The target is Mini-ribonuclease 3 from a Tissierellia bacterium, possibly just one domain of the full protein. The site is a mostly helical surface, edged by loops, that mixes charged, polar and aromatic side chains.

Target sequence: METSLIDFGDLNSYSPLQLAYLGDAYYELLVRSVLLSRTRASMDELNRLAVRSVRASTQAAAVLYLKEQLSEEEWDYVRWGRNAKSKSSARHTSLRDYRYATGFECLVGALYVLGRTERAKEIVRKVFDYLEEKHGE

The starting binder is a 119-residue nanobody: QVQLVESGGGLVQPGGSLRLSCAASGSGLRIHIMGWYRQAPGEQRESVASMFNDGTANYADSVKGRFTISRDNAKNTVALQMNSLKPEDTAVYYCHALVFEGDDFVDYWGQGTQVTVSS

Co-folded model of the target and the binder:
């Protein structure tokens, strides 16, 4: 009997925190892929650029900026993760940033489970565009 | 609260066709998925077809190429066109909706409609 290594169930069989768990990794993979494809920087510089892109404060600011470019259903995934019941982190300086970052990761994880990989890449592109706008003239 | 109203089941001969319909009633509905499950006697309920609000459809392998799901988001309706029906398609078919409410997802189910494929 042949089975697939990865066989996701229905989306609603997962908690928003489980989807954020997955989305954390998938988003970072996409970020690192974009950086490597666009730059020939040293590993130290690649790591610095990746850390900036994946930190909770960046994810929170980006998803709030992109709200109007997300569908209502995609924003539901953000709200789902944002409002998930979890222990607060002892190291976070902003609970709002932590919650919105979790919401963003829930969205990215949901897109991965749903097989909407091209939409996930488009969203990451929008995050990079936002970061360039924020830091540029 | 959401109510799902199904129609279109019945008796049909092998090779025949049926069209199932379902409408969701309620105000302010945020319906992410509408679709169909089925359950034959002595078997577990299984997904048949589903459609997201963006039109993306998923089908069970056993029905691909024979069944077509369609959805009208403005009317909150979903339909299943079932062609080339086989005796193994005999089951109670349930409308399903995955609705976002109260910042969480909730499953709603119809009462079921019998589809019988027999000579």
């Amino acid at each position: 009997m042949e089975t697939s290594l990865i066989d996701f169930g229905d989306l609603n069989s997962y908690s928003p925190l489980q989807l954020a768990y997955l989305g954390d990794a998938y988003y970072e993979l996409l970020v690192r892929s974009v950086l490597l494809s666009r730059t020939r920087a040293s590993m130290d510089e690649l790591n610095r650029l990746a850390v900036r892109s994946v930190r909770a404060s960046t994810q929170a600011a980006a998803v709030l900026y992109l709200k109007e470019q997300l569908s209502e259903e995609e924003w539901d995934y953000v709200r789902w993760g944002r409002n998930a019941k979890s222990k607060s982190s002892a190291r976070h300086t902003s609970l709002r940033d932590y919650r919105y970052a979790t919401g963003f990761e829930c969205l990215v994880g949901a897109l991965y489970v749903l097989g909407r990989t091209e939409r996930a890449k488009e969203i990451v592109r929008k995050v990079f565009d936002y970061l360039e706008e924020k830091h540029g003239e | 609260q959401v109510q799902l109203v199904e129609s279109g089941g019945g008796l049909v001969q092998p090779g025949g066709s049926l069209r199932l319909s379902c409408a969701a009633s309620g105000s302010g509905l945020r319906i992410h998925i509408m679709g169909w499950y089925r359950q034959a006697p002595g078997e577990q309920r299984e997904s048949v077809a589903s459609m997201f609000n963006d039109g993306t459809a998923n089908y069970a392998d056993s029905v691909k190429g024979r069944f077509t799901i369609s959805r009208d988001n403005a009317k909150n309706t979903v339909a299943l066109q079932m062609n080339s029906l086989k005796p193994e398609d005999t089951a109670v078919y349930y409308c399903h909706a995955l609705v976002f409410e109260g910042d969480d997802f909730v499953d709603y189910w119809g009462q079921g409609t019998q589809v019988t494929v027999s000579s």

Residues are numbered sequentially along each chain, not by an antibody scheme. All structures and outcomes here are computed rather than measured, with each effect coming from a comparison of modelled interfaces. Every mutant is made from the best nanobody so far, called the parent, and judged against it.

What does His32→Phe/Phe100→Asn/Asp103→Asn do?

Prediction: The mutant is predicted to bind far worse. In the parent, CDR1's His32 hydrogen-bonds to target Asp76 and Tyr77. In CDR3, Phe100 rests against target Asp76, Arg79 and Trp80, while Asp103 forms a salt bridge with that arginine. The mutant cannot be placed reliably, and the lost hydrogen bonding, ring or charge could each be responsible.

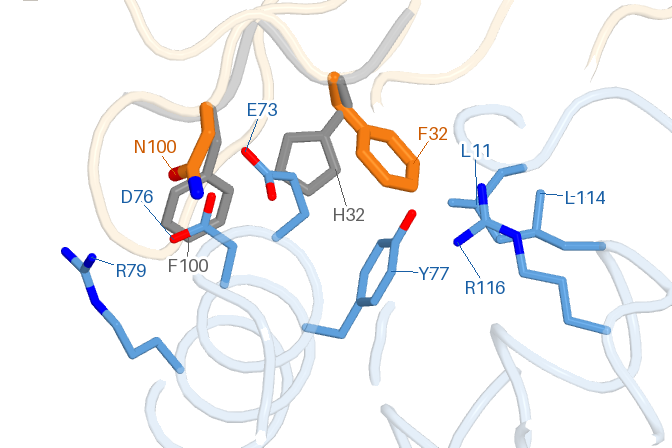
His32→Phe/Phe100→Asn overlaid on the parent's pose near target Asp76, Tyr77 and Arg79, with old side chains gray, new ones orange and target residues blue. Only one of the repeated predictions is pictured each time, with dashes for its possible hydrogen bonds; the text follows the consensus of the predictions, so the two can differ.

How does His32→Thr/Phe105→Leu fare?

Prediction: Predicted affinity decreases sharply. The parent's Phe105, in CDR3, lies against target Tyr77 and Trp80. No dependable pose emerges, but replacing both rings with smaller side chains may leave that aromatic patch poorly covered.

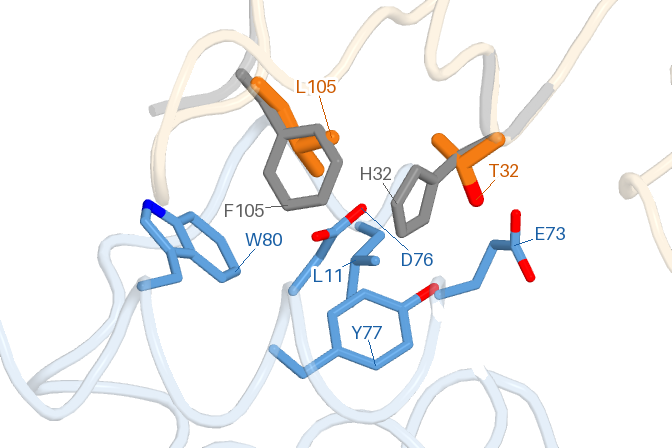
His32→Thr/Phe105→Leu on the parent's pose, beside target Asp76, Tyr77 and Trp80.

What about Asp54→Leu/Asp103→Glu/Phe105→Tyr?

Prediction: These mutations are predicted to destabilize the complex greatly. Leucine cannot keep the salt bridge from CDR2's Asp54 to target Arg116. The other changes are conservative, but they enlarge side chains already touching the target. With the new geometry uncertain, none can be singled out.

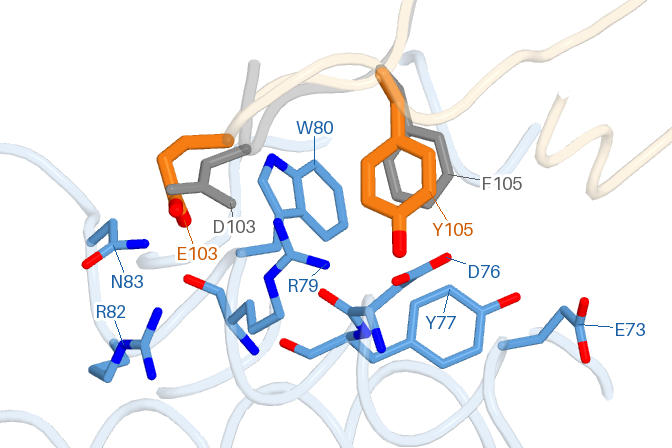
Asp103→Glu/Phe105→Tyr on the parent's pose, near target Tyr77, Arg79, Trp80 and Asn83.

What happens with Phe100→Ile alone?

Prediction: It is predicted to impair binding severely. Isoleucine is still hydrophobic, yet the nanobody no longer docks convincingly. The surface formed by target Asp76, Arg79 and Trp80 probably suits a broad, flat ring better than a branched chain.

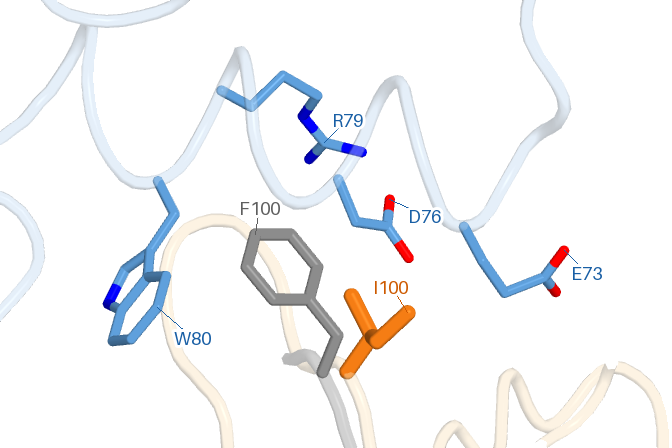
Phe100→Ile on the parent's pose, with target Asp76, Arg79 and Trp80.

How does Arg30→Tyr/His32→Tyr/Asp104→Val compare?

Prediction: This mutant is predicted to bind much worse. The parent's Arg30, in CDR1, forms salt bridges with target Glu72 and Asp76, and CDR3's Asp104 hydrogen-bonds to target Trp80. The new contacts are unresolved, though losing a positive charge beside an acidic patch is a plausible cost.

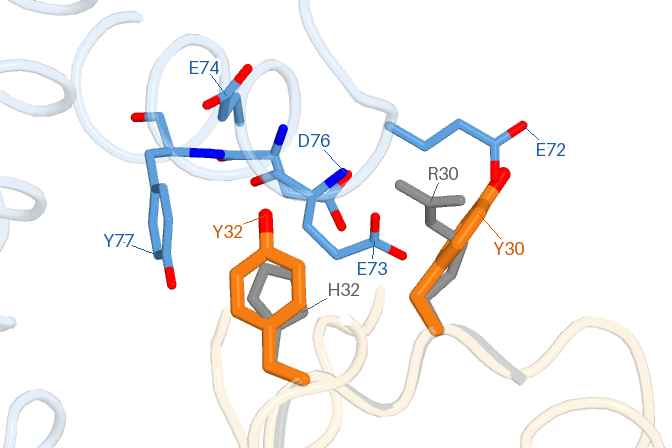
Arg30→Tyr/His32→Tyr on the parent's pose, facing target Glu72, Glu73, Asp76 and Tyr77.

What follows from Leu98→Tyr/Phe100→Arg?

Prediction: Predicted affinity decreases steeply. Leu98, in the parent's CDR3, touches target Asn12. There is no trustworthy structure to inspect, but arginine at binder position 100 removes the ring and might also repel target Arg79.

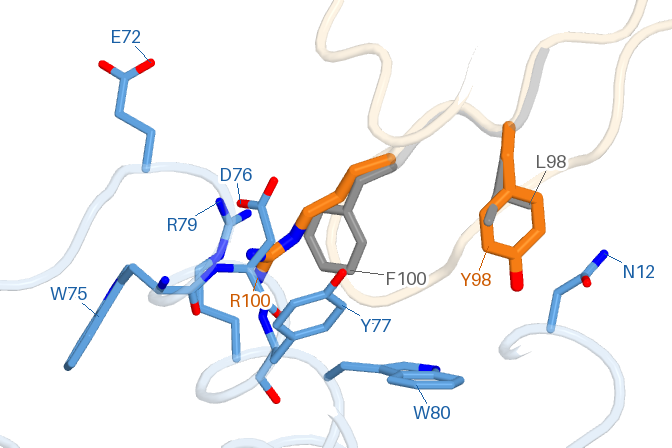
Leu98→Tyr/Phe100→Arg on the parent's pose, near target Asn12, Arg79 and Trp80.

What is the effect of Asp54→Ile/Leu98→Phe/Asp107→Gly?

Prediction: The combination is predicted to strongly destabilize the complex. It removes the binder carboxylates that pair with target Arg116 (Asp54) and hydrogen-bond to target Asn12 (Asp107, in CDR3). Those losses may matter, but without a credible pose they cannot be separated from the added bulk at position 98.

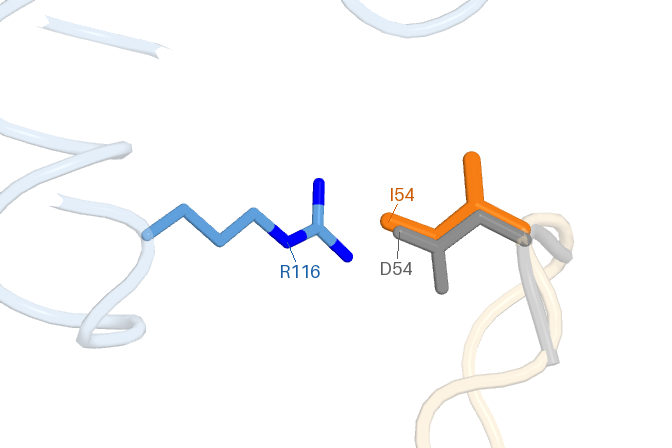
Asp54→Ile on the parent's pose, opposite target Arg116.

What does Phe52→Asn do?

Prediction: The mutant is predicted to bind far better, and it becomes the parent. Phe52, in CDR2, sits against target Leu114 and Arg116, whereas asparagine hardly reaches them. Less contact does not itself explain the gain; perhaps the bulky ring hinders the fit elsewhere.

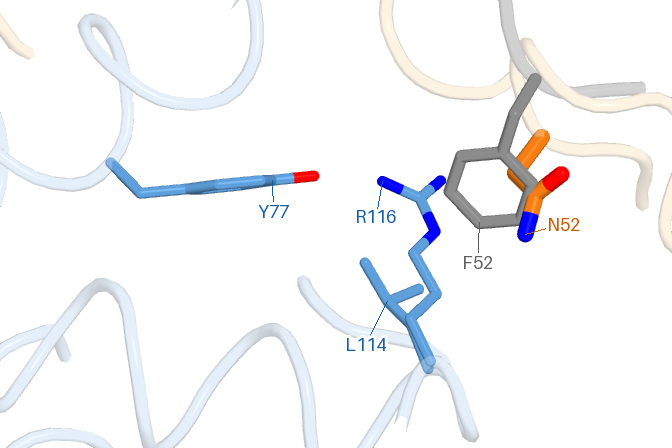
Phe52→Asn beside target Tyr77, Leu114 and Arg116.

How does Ser50→Thr/Asn53→His/Phe100→Ser fare?

Prediction: It is predicted to impair binding heavily. In the parent's CDR2, Ser50 hydrogen-bonds to target Asp10 and Asn53 grazes target Glu73. The mutant's placement is uncertain. Losing the binder's Phe100 ring is a likely cause, given the isoleucine result, though the CDR2 changes may contribute.

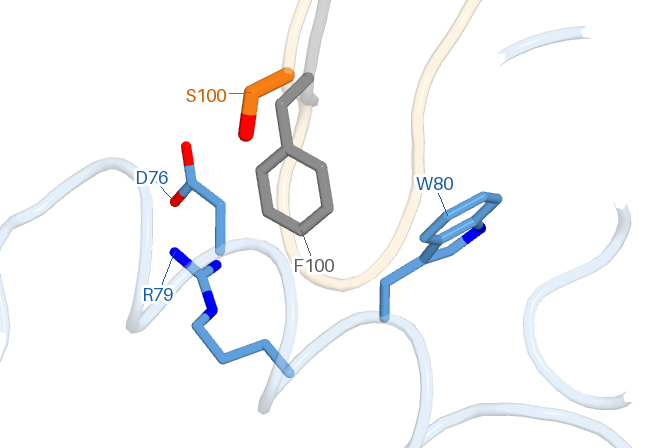
Phe100→Ser on the parent's pose, with target Asp76, Arg79 and Trp80.

What about Asn52→Thr/Leu98→Phe/Asp104→Ser?

Prediction: Predicted affinity increases, and all three mutations carry forward. Binder Phe98 keeps leucine's contact with target Asn12 and also reaches target Trp80, while Ser104 gives up a hydrogen bond to that tryptophan and Thr52 stays at the fringe. Framework residues Tyr37 and Ser47 gain hydrogen bonds to target Asn12 and Asp10 respectively, and binder Asp107 loses its bond to Asn12.

Extra aromatic packing may drive the gain, although no mutant isolates it. Leu98→Phe also appears in an earlier losing set, so a poor combination need not rule out each member.

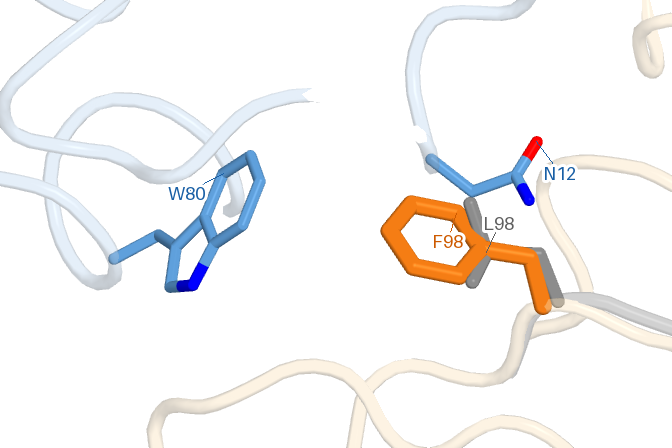
Leu98→Phe with target Asn12 and Trp80.

What happens with His32→Arg?

Prediction: This mutant is predicted to bind far worse. Arginine gains a salt bridge to target Asp76 but loses histidine's packing and hydrogen bond with target Tyr77. Binder Arg30 also lets go of target Glu72 and ends up near the positive target Arg79. The new charge pair apparently cannot repay that disruption.

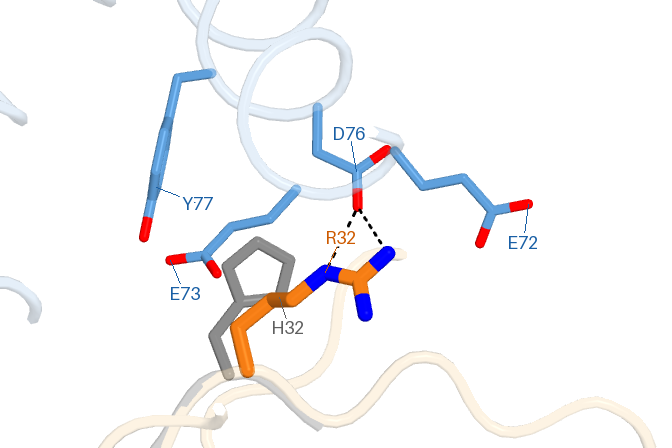
His32→Arg among target Glu72, Glu73, Asp76 and Tyr77.

How does Phe100→Asn behave on its own?

Prediction: Predicted affinity decreases greatly. Asparagine offers a hydrogen bond to target Asp76 in place of packing across Asp76, Arg79 and Trp80. Binder Asp103 also loses its salt bridges to target Arg79 and Arg82, suggesting that the ring helps position the surrounding loop.

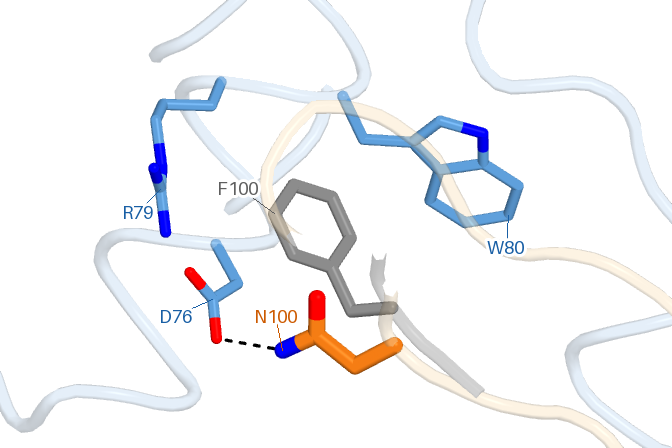
Phe100→Asn beside target Asp76, Arg79 and Trp80.

And Phe105→Leu on its own?

Prediction: It is predicted to impair binding. Leucine still touches target Tyr77 and Trp80, but binder Phe100 loses its packing against that tryptophan, and binder Arg30 loosens its hold on target Glu72. A smaller hydrophobic group seems to preserve local contacts while supporting the wider interface less well.

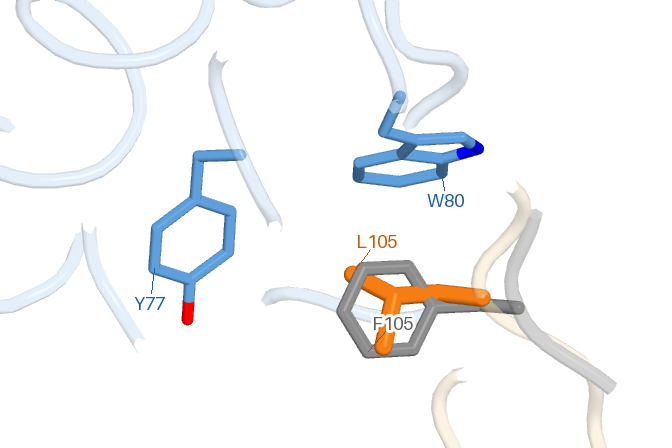
Phe105→Leu with target Tyr77 and Trp80.

What comes of Asn58→His/Phe98→Ile/Phe100→Leu?

Prediction: Together they are predicted to destabilize the complex severely. The parent's Asn58, in CDR2, only brushes target Asp10, whereas both phenylalanines contact target Trp80. Removing those rings is the likelier explanation, though no reliable structure confirms it.

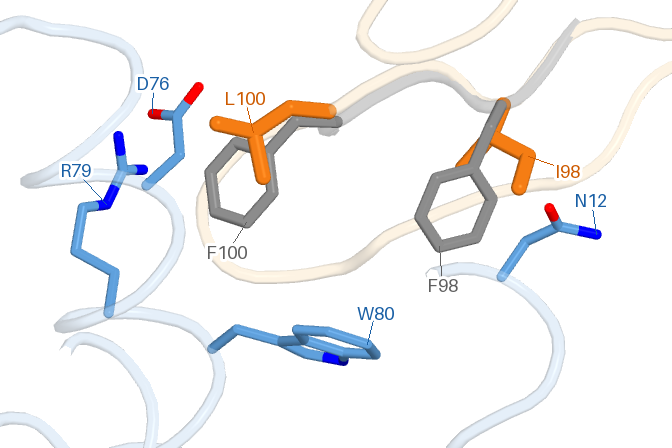
Phe98→Ile/Phe100→Leu on the parent's pose, near target Asn12, Arg79 and Trp80.

How does Ile33→Leu/Asn58→Lys compare?

Prediction: The pair is predicted to improve binding, making this mutant the parent. Both old side chains make only glancing contact. Now CDR1's Leu33 packs against target Asp10, and binder Lys58 hydrogen-bonds to the backbone of target Phe8 and Gly9. CDR3's His96 gains a hydrogen bond to target Asn12, while binder Ser47 loses its bond to Asp10. Lysine's long reach and amino group suit backbone carbonyls, but either mutation could supply the benefit.

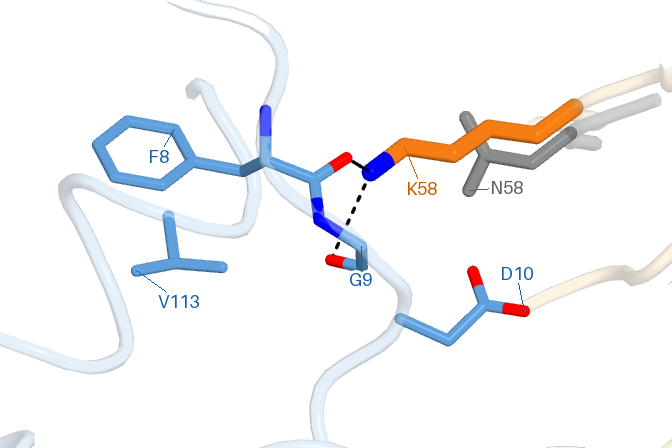
Asn58→Lys near target Phe8, Gly9 and Asp10.

What does His32→Tyr/His96→Tyr/Phe105→Val do?

Prediction: The mutant is predicted to bind much worse. Both parent histidines make hydrogen bonds, His32 to target Asp76 and Tyr77 and His96 to target Asn12. The new pose is unclear, but tyrosines may be too long to reproduce these, and valine too small to cover target Tyr77 and Trp80.

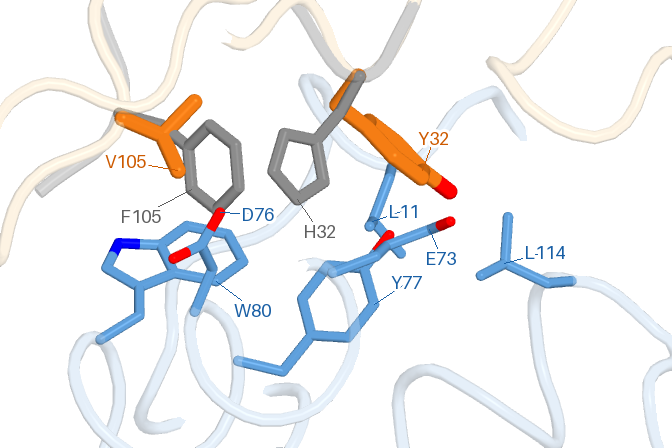
His32→Tyr/Phe105→Val on the parent's pose, with target Asp76, Tyr77 and Trp80.

The best design overall carries Ile33→Leu/Phe52→Thr/Asn58→Lys/Leu98→Phe/Asp104→Ser. It has a confidently modelled interface and is predicted to bind far better than the starting nanobody.

Final sequence: QVQLVESGGGLVQPGGSLRLSCAASGSGLRIHLMGWYRQAPGEQRESVASMTNDGTAKYADSVKGRFTISRDNAKNTVALQMNSLKPEDTAVYYCHAFVFEGDSFVDYWGQGTQVTVSS

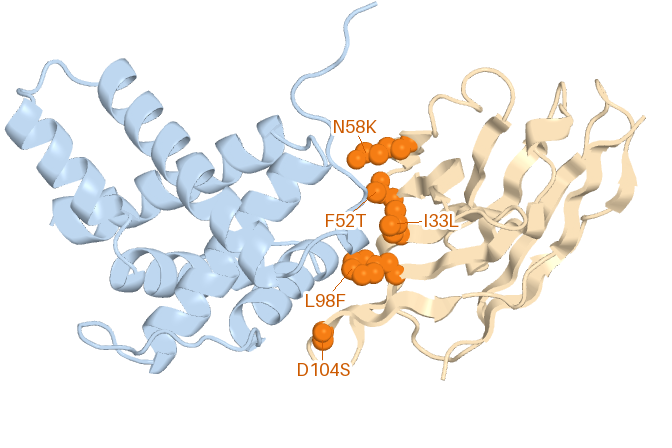
The final complex, with the target pale blue, the binder pale orange and side chains that differ from the start as orange spheres.

Against this target, the predictions favor aromatic rings at binder positions 98, 100 and 105, gathered around target Trp80. The evidence is strongest for Phe100, followed by Phe105. They also favor keeping the binder's polar network: Arg30 against target Glu72 and Asp76, His32 bonded to target Asp76 and Tyr77, Asp103 against target Arg79 and Arg82, and Asp54 against target Arg116. Of those polar positions, only 32 is tested alone.

At binder position 52, a small polar side chain is preferred to phenylalanine. Along target Phe8 to Asn12, the favored design supplies packing from Leu33 and hydrogen bonds from Tyr37, Ser50, Lys58 and His96. The predictions argue against aliphatic or polar replacements for the binder's Phe100, against shrinking Phe105, and against trading His32 for arginine, even though that creates a salt bridge.